# Fitting a nanobody to primosomal replication protein N

The site on primosomal replication protein N from Alteromonadaceae poses a mixed chemical problem. Its strands and loops expose greasy side chains right beside charges of both signs, so a binder has to cover nonpolar surface without stranding a charged group. Here a nanobody is fitted to it, one mutant at a time. The structures and effects on binding all come from prediction, so read them as presumably reasonable guesses rather than measurements.

Target sequence: MFENSLVIAGQIASQPVRKTSPAGIEHCYLVLEHSSEQLEAGLVRRVWCKIRVIASGQPITTQTNNLQLGMAIRVTGFIQRQEMASGVAQLVIHAKQIERLD

Starting nanobody: EVQLQASGGGLVQAGGSLRLSCAASGSDFGIESMAWYRQSPGKERELVAKSDALGNNYADSVKGRFTISNDAAKNTVDLQMNSLKPEDTAVYYCNADVILVDDDRFDEEDVWGQGTQVTVSS

Backbone model:
Amino acid sequence: MFENSLVIAGQIASQPVRKTSPAGIEHCYLVLEHSSEQLEAGLVRRVWCKIRVIASGQPITTQTNNLQLGMAIRVTGFIQRQEMASGVAQLVIHAKQIERLD
Amino acid sequence: EVQLQASGGGLVQAGGSLRLSCAASGSDFGIESMAWYRQSPGKERELVAKSDALGNNYADSVKGRFTISNDAAKNTVDLQMNSLKPEDTAVYYCNADVILVDDDRFDEEDVWGQGTQVTVSS
């Protein structure tokens, strides 16, 4: 069994979408945009990326209740592959914790 | 699926104003960005204005004359075009980047509306 844990912070780059599955499980979907400067090999590297975030079920979906486009958050969770409608696979974060950064 | 409907084009005298409007509709979607593009005959489609989480961005040729604005509650984006010039004559297109939820999957799509003609006479 291998560890799978990711922490990333950024701004919410999409209107969150909330949907309840047929099984009655709540989900929240959003895109997080990250930018930073990281030290790598003694040099400053400018970093930018977008990543998909899914929050599924309680208690995590309660942490999503007031999230809006443009808010800064930190997401802790694990990554998984999800196949898009086009057939192309993408990585998503399944959130275990979401913290607002005011 | 998401559909975009644009309105507000037409014929106007140089120096005049027009307001374009674009509405996004659908189920289980969220907007990342909304933008206006334009295309004149014989030229490539160009970005006019874009609104996203980081703010608004404009082509140099329209700065100070055009204003993009959002209404997130209505999922609309408007383009207020003031001090219009003959070179602003083009077909204007609404564009949105959206997230979609379909069959438990989470996708991103680039969606385009129908063009609307803007003609500025001298």

Numbering runs sequentially along each chain, with no antibody scheme. Mutations are always in the nanobody, and each mutant is made from and compared with the template, the best design up to that point.

## 1. What do I99T and F106I do in CDR3?

Result: Predicted binding is sharply reduced, and the mutant has no reliable placement. In the template, I99 lies against target S14, V17 and Y29, while F106 covers target Y29, R52 and I54. Both mutations remove nonpolar surface, which plausibly weakens the grip, though their effects cannot be separated here.

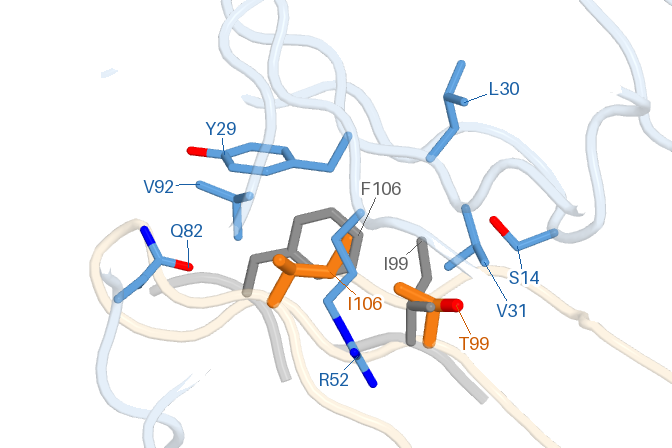
I99T and F106I near target S14, Y29 and R52, with old side chains in gray, new ones in orange and target residues in blue. Only one of the repeated predictions is pictured each time, with dashes for its possible hydrogen bonds; the text goes by what most predictions agree on, which may be fewer bonds.

## 2. How does CDR1 respond to G30Q and E32L?

Result: The modelled interface deteriorates badly, leaving the binding position uncertain. The template's G30 skims target Q15 and V17, and its E32 rests on target S14. Glutamine may crowd the loop or restrict a backbone shape that glycine allows, but leucine could also be responsible.

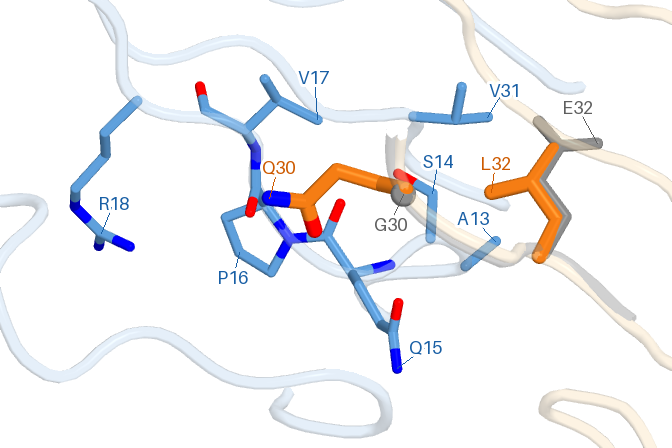
G30Q and E32L laid onto the template's pose, near target S14, Q15 and V17.

## 3. What happens with L54R in CDR2?

Result: Predicted affinity is higher. Leucine only grazes target Q11 and E33, whereas arginine forms a salt bridge with that glutamate. A long, positive side chain appears to suit this acidic spot, and the mutant becomes the template.

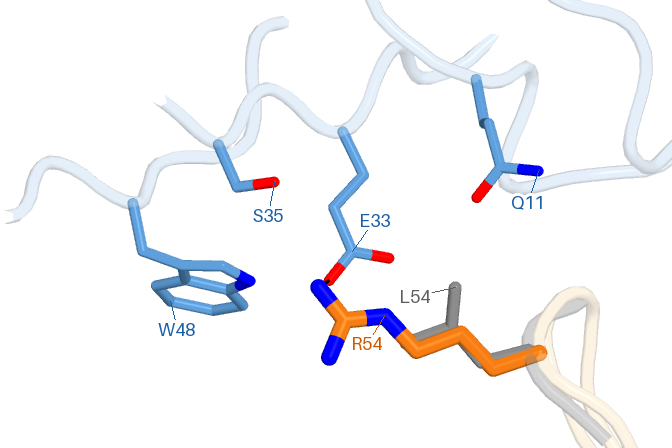
L54R beside target Q11, E33 and W48.

## 4. What is the effect of D104E and E108N in CDR3?

Result: Predicted binding is essentially unchanged, so the template stays. Position 104 loses its backbone hydrogen bond to target Q82 and makes only glancing contacts. N108 hydrogen-bonds to target R52, where E108 made a salt bridge. A neutral polar partner for this arginine seems tolerable, at least in this pairing.

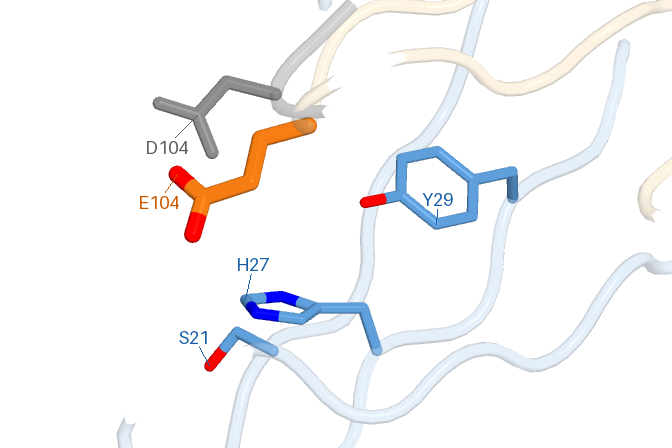
D104E near target S21, H27 and Y29.

## 5. What comes of E32M in CDR1 with D107E in CDR3?

Result: The modelled interface improves, and both mutations join the template. M32 keeps the contact with target S14 and reaches target V31, a natural partner for a flexible, nonpolar chain. E107 stays against target M84 and hydrogen-bonds to the backbone of target A85, which the template's shorter aspartate does not. Nearby, the binder's E108 lies less closely against target R52 but gains a salt bridge with target K50. Either mutation could account for the gain.

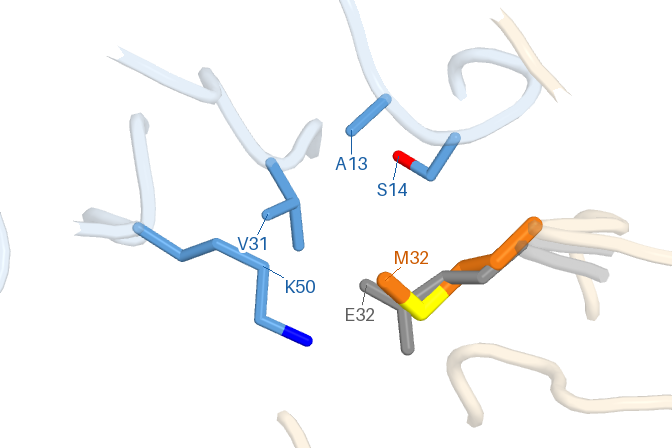
E32M near target A13, S14, V31 and K50.

## 6. How does CDR3 take V101D and F106L?

Result: This pair is expected to reduce affinity greatly. D101 gains a salt bridge with target K19 but gives up valine's contact with target V17. L106 still touches target Y29 and R52, yet loses target L30, V31 and I54 and the backbone hydrogen bond to R52. The new ion pair probably cannot repay the lost packing and the cost of stripping water from a carboxylate.

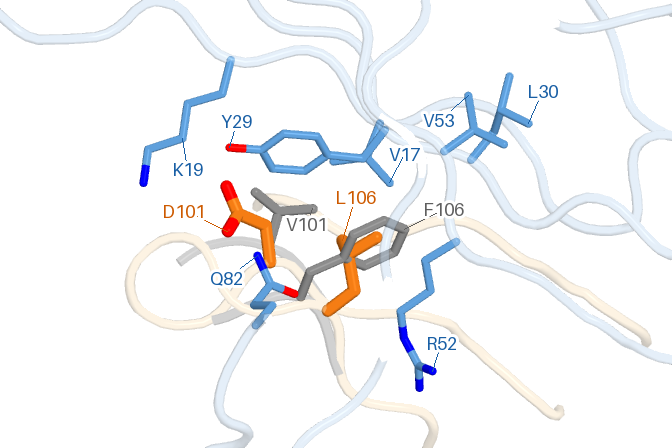
V101D and F106L among target V17, K19, Y29 and R52.

## 7. What follows from F106E and E107K in CDR3?

Result: Predicted affinity is much lower. E106 forms a salt bridge with target R52 and a backbone hydrogen bond with target A85, but covers less nonpolar surface than phenylalanine. K107 touches A85 without glutamate's hydrogen bond or its contact with target M84. The binder's I99 also leaves target S14 and V17, and its E108 leaves target K50, suggesting that the disturbance spreads along the loop.

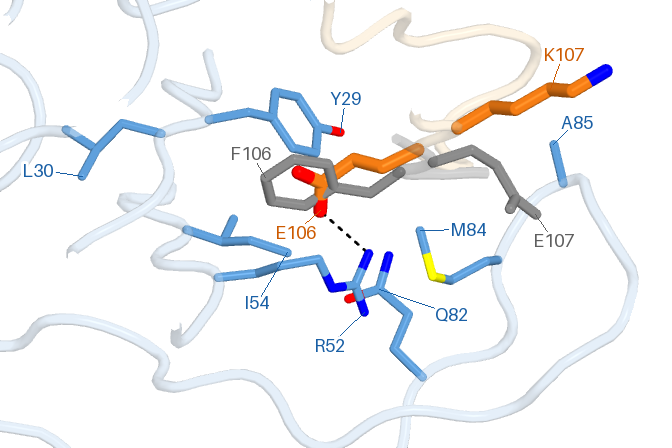
F106E and E107K near target Y29, R52, M84 and A85.

## 8. What about D28Y in CDR1 with F106L in CDR3?

Result: Predicted binding is severely reduced, with no dependable model of the complex. Tyrosine cannot reproduce the salt bridge from D28 to target K19, and leucine removes the ring lying over target Y29 and R52. F106L has now appeared in two poor mutants, but never alone, so its share is unclear.

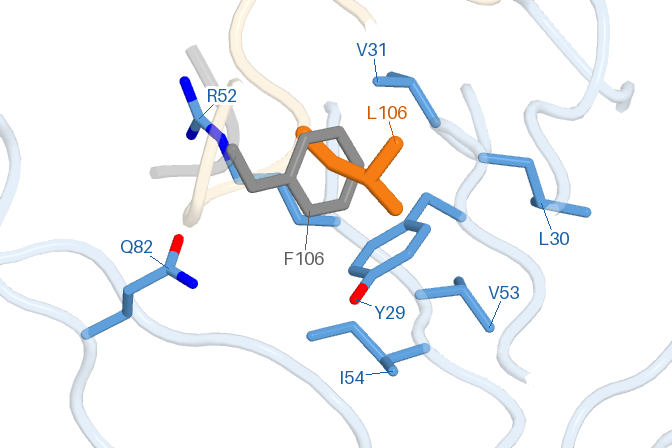
F106L laid onto the template's pose, near target Y29, R52 and I54.

## 9. What do I99Y and E107F change in CDR3?

Result: The modelled interface deteriorates steeply. Y99 lies against target V31 and R52 instead of S14 and V17, perhaps because its ring does not fit isoleucine's place. F107 keeps the contact with target M84 but has no side-chain acceptor for the backbone of target A85. Further off, the binder's framework residue N75 loses its hydrogen bond to target Q15.

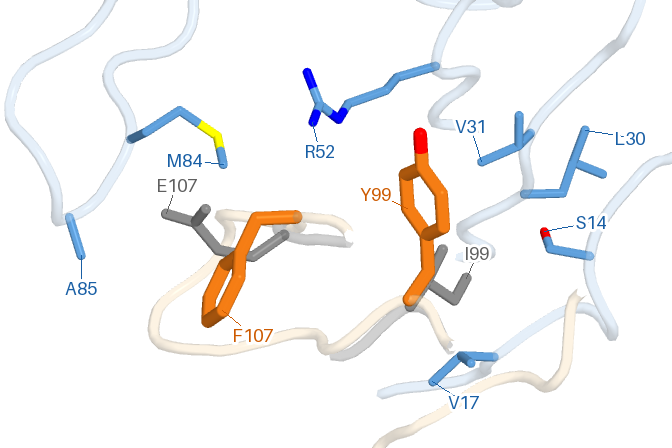
I99Y and E107F with target S14, V17, V31, R52, M84 and A85.

## 10. How does R54K compare in CDR2?

Result: Predicted affinity is about the same, and the template keeps arginine. Lysine preserves the salt bridge with target E33, while the binder's neighbouring A53 settles against target Q11. What counts here seems to be a positive charge with enough reach.

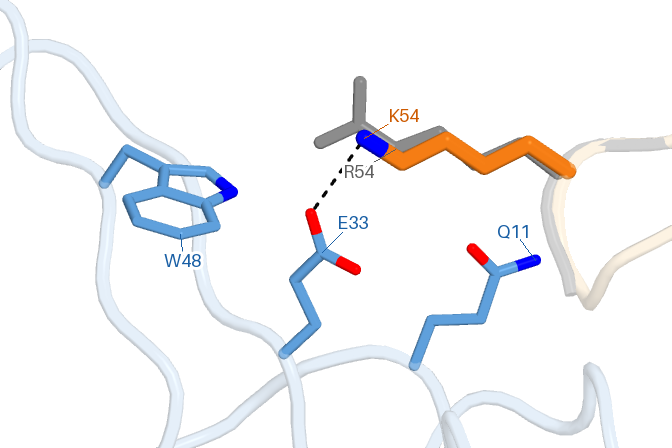
R54K beside target Q11, E33 and W48.

## 11. What happens with N57S in CDR2 and F106I in CDR3?

Result: The pair is expected to enhance affinity, and both mutations are carried into the template. Position 57 makes no lasting target contact before or after. I106 gives up target L30, V31 and I54 but stays against Y29 and R52, and its backbone now hydrogen-bonds to target Q82 as well as R52. The binder also gains contacts from M32 to target A13, V101 to target K19, and D104 to target Y29.

Isoleucine branches close to the backbone and favors extended conformations, so it may help seat the loop, although N57S could contribute indirectly. The result also casts suspicion on I99T in mutant 1, allowing for the different template.

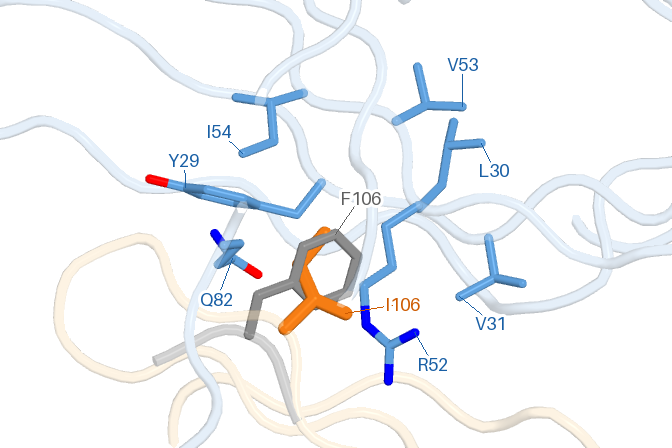
F106I near target Y29, R52 and Q82.

## 12. What is the effect of R54D in CDR2 with R105P in CDR3?

Result: Predicted affinity falls dramatically, and the mutant finds no convincing position. Aspartate would face target E33 with a like charge in place of a salt bridge. Proline removes the long side chain resting on target Q82 and M84 and constrains the backbone. Either could be enough.

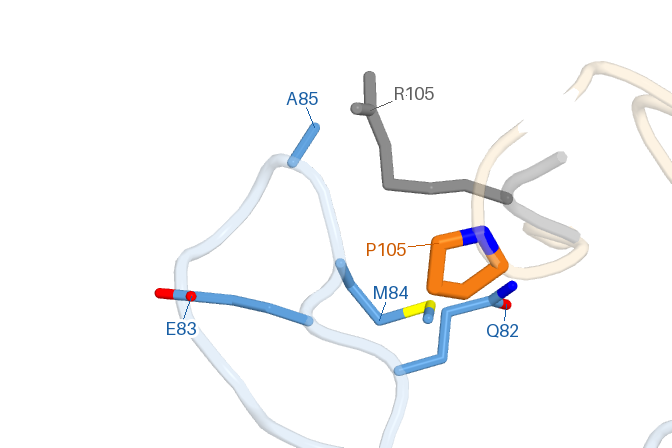
R105P laid onto the template's pose, near target Q82, E83 and M84.

## 13. How does CDR1 respond to F29D?

Result: Predicted binding is reduced. Neither residue does more than brush the target around V17, but the neighbours rearrange. The binder's D28 trades its salt bridge with target K19 for a hydrogen bond to target Q15, and its I31 loses a backbone hydrogen bond to Q15. New backbone bonds from binder G30 and V101 apparently do not compensate. Phenylalanine may act by holding CDR1 in shape.

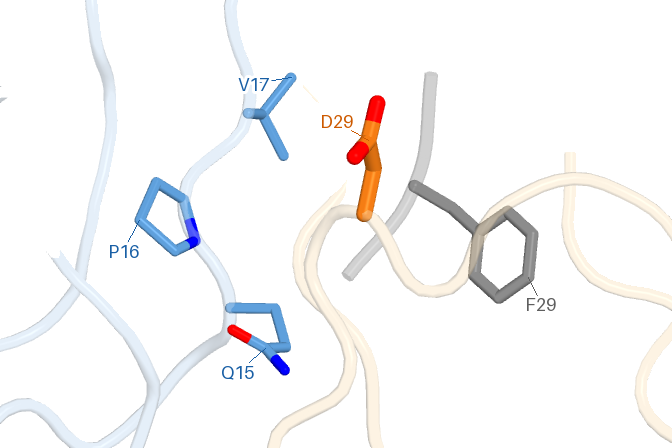
F29D near target Q15, P16 and V17, with the old binder laid onto the new pose.

## 14. What comes of R54V in CDR2 with E107R in CDR3?

Result: The modelled interface deteriorates, and the nanobody sits differently. V54 cannot pair with target E33 and only grazes target A13. R107 leaves target M84 and A85 for faint contact with target Y29 and Q82. Losing polar anchors on two loops may be what lets the binder shift.

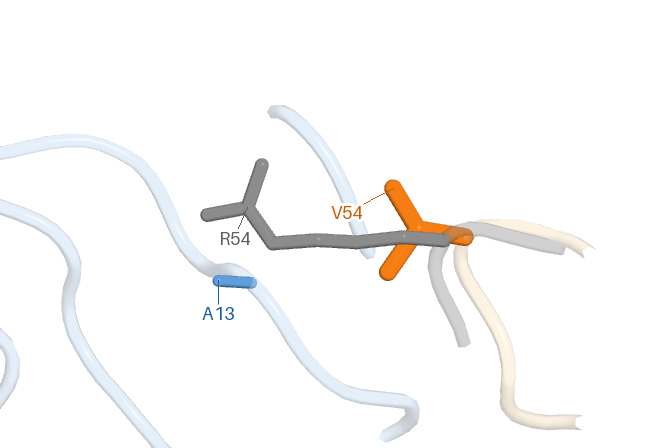
R54V near target A13, with the old binder laid onto the new pose.

## 15. What do D28I and G30I do in CDR1?

Result: These mutations are expected to reduce affinity drastically, and no trustworthy complex emerges. I28 cannot form the salt bridge with target K19, while I30 adds bulk where glycine passes target Q15 and V17. This echoes mutants 2 and 8, though neither position is changed alone.

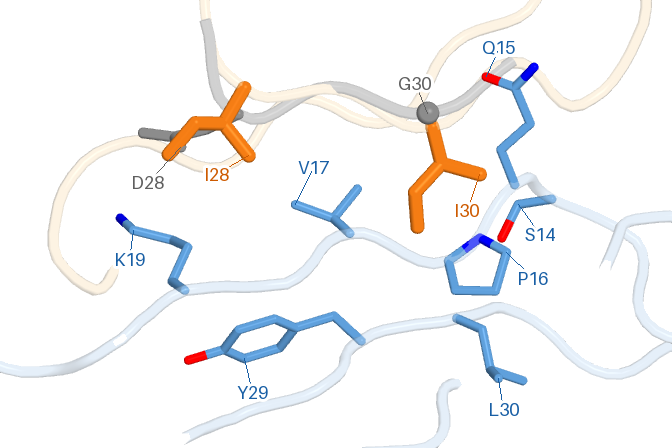
D28I and G30I laid onto the template's pose, near target Q15, V17 and K19.

## 16. What happens with I99G in CDR3?

Result: Predicted affinity is far lower, and the placement becomes unreliable. Glycine removes the side chain lying against target S14 and V17 and makes the loop more flexible. This single mutation shows that the model depends on I99, consistent with the poor threonine and tyrosine mutants.

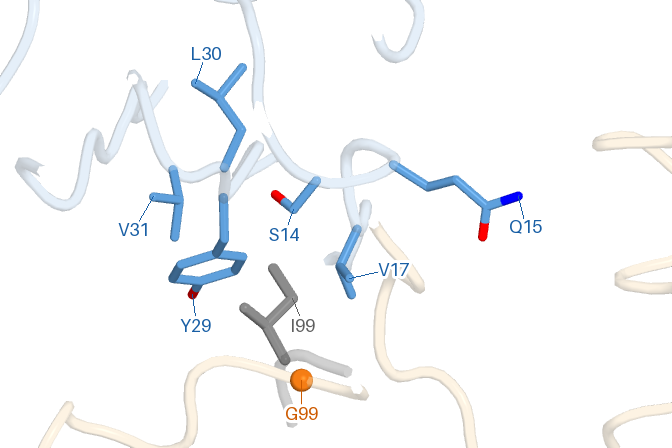
I99G laid onto the template's pose, near target S14, V17 and Y29.

## 17. What about D104G in CDR3?

Result: Predicted binding is effectively unchanged, and the template keeps aspartate. Glycine retains the backbone hydrogen bond to target Q82 but loses the hydrogen bond and packing with target Y29. The binder's V101 also slips off target K19. As D104E hinted, this side chain appears to contribute little.

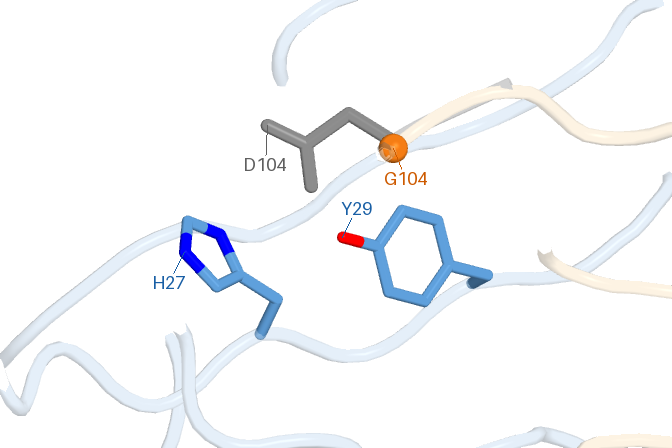
D104G near target H27 and Y29.

## What this target wants from a binder

The best design overall is mutant 11, which carries E32M, L54R, N57S, F106I and D107E. Its interface is confidently modelled, and its predicted binding is far better than that of the starting nanobody.

Final nanobody: EVQLQASGGGLVQAGGSLRLSCAASGSDFGIMSMAWYRQSPGKERELVAKSDARGNSYADSVKGRFTISNDAAKNTVDLQMNSLKPEDTAVYYCNADVILVDDDRIEEEDVWGQGTQVTVSS

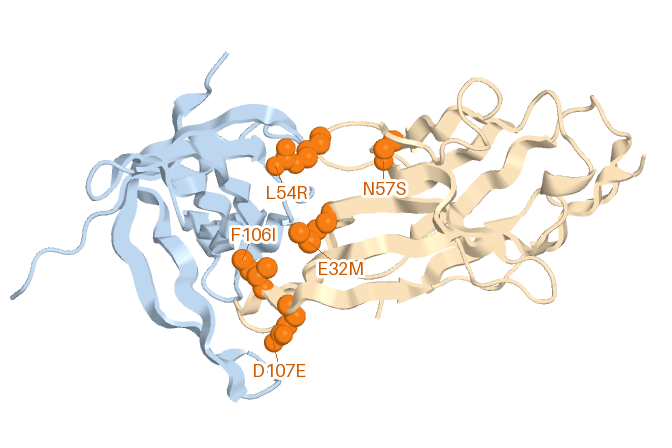
The final complex, with the target in pale blue, the binder in pale orange and side chains that differ from the start as orange spheres.

The predictions favor a nonpolar centre in CDR3: I99 against target S14 and V17, V101 against target V17 and Y29, and I106 against target Y29 and R52, with its backbone bonded to R52 and Q82. In CDR1, they favor M32 over target A13, S14 and V31, and they retain the hydrogen bonds from binder I31 and N75 to target Q15.

Around that centre, they favor well-placed charges. Binder position 54 suits arginine or lysine opposite target E33, D28 pairs with target K19, and E107 reaches the backbone of target A85. E108 pairs with target K50 and R52, though it appears more forgiving, as does position 104.

The clearest things to avoid are stripping the side chain from binder I99 and replacing F29 with aspartate. With less certainty, since these mutations come in pairs, the predictions also disfavor acids at 101 or 106, leucine at 106, bulk at 30, proline at 105, positive charge at 107, and losing the charge partners at 28 and 54.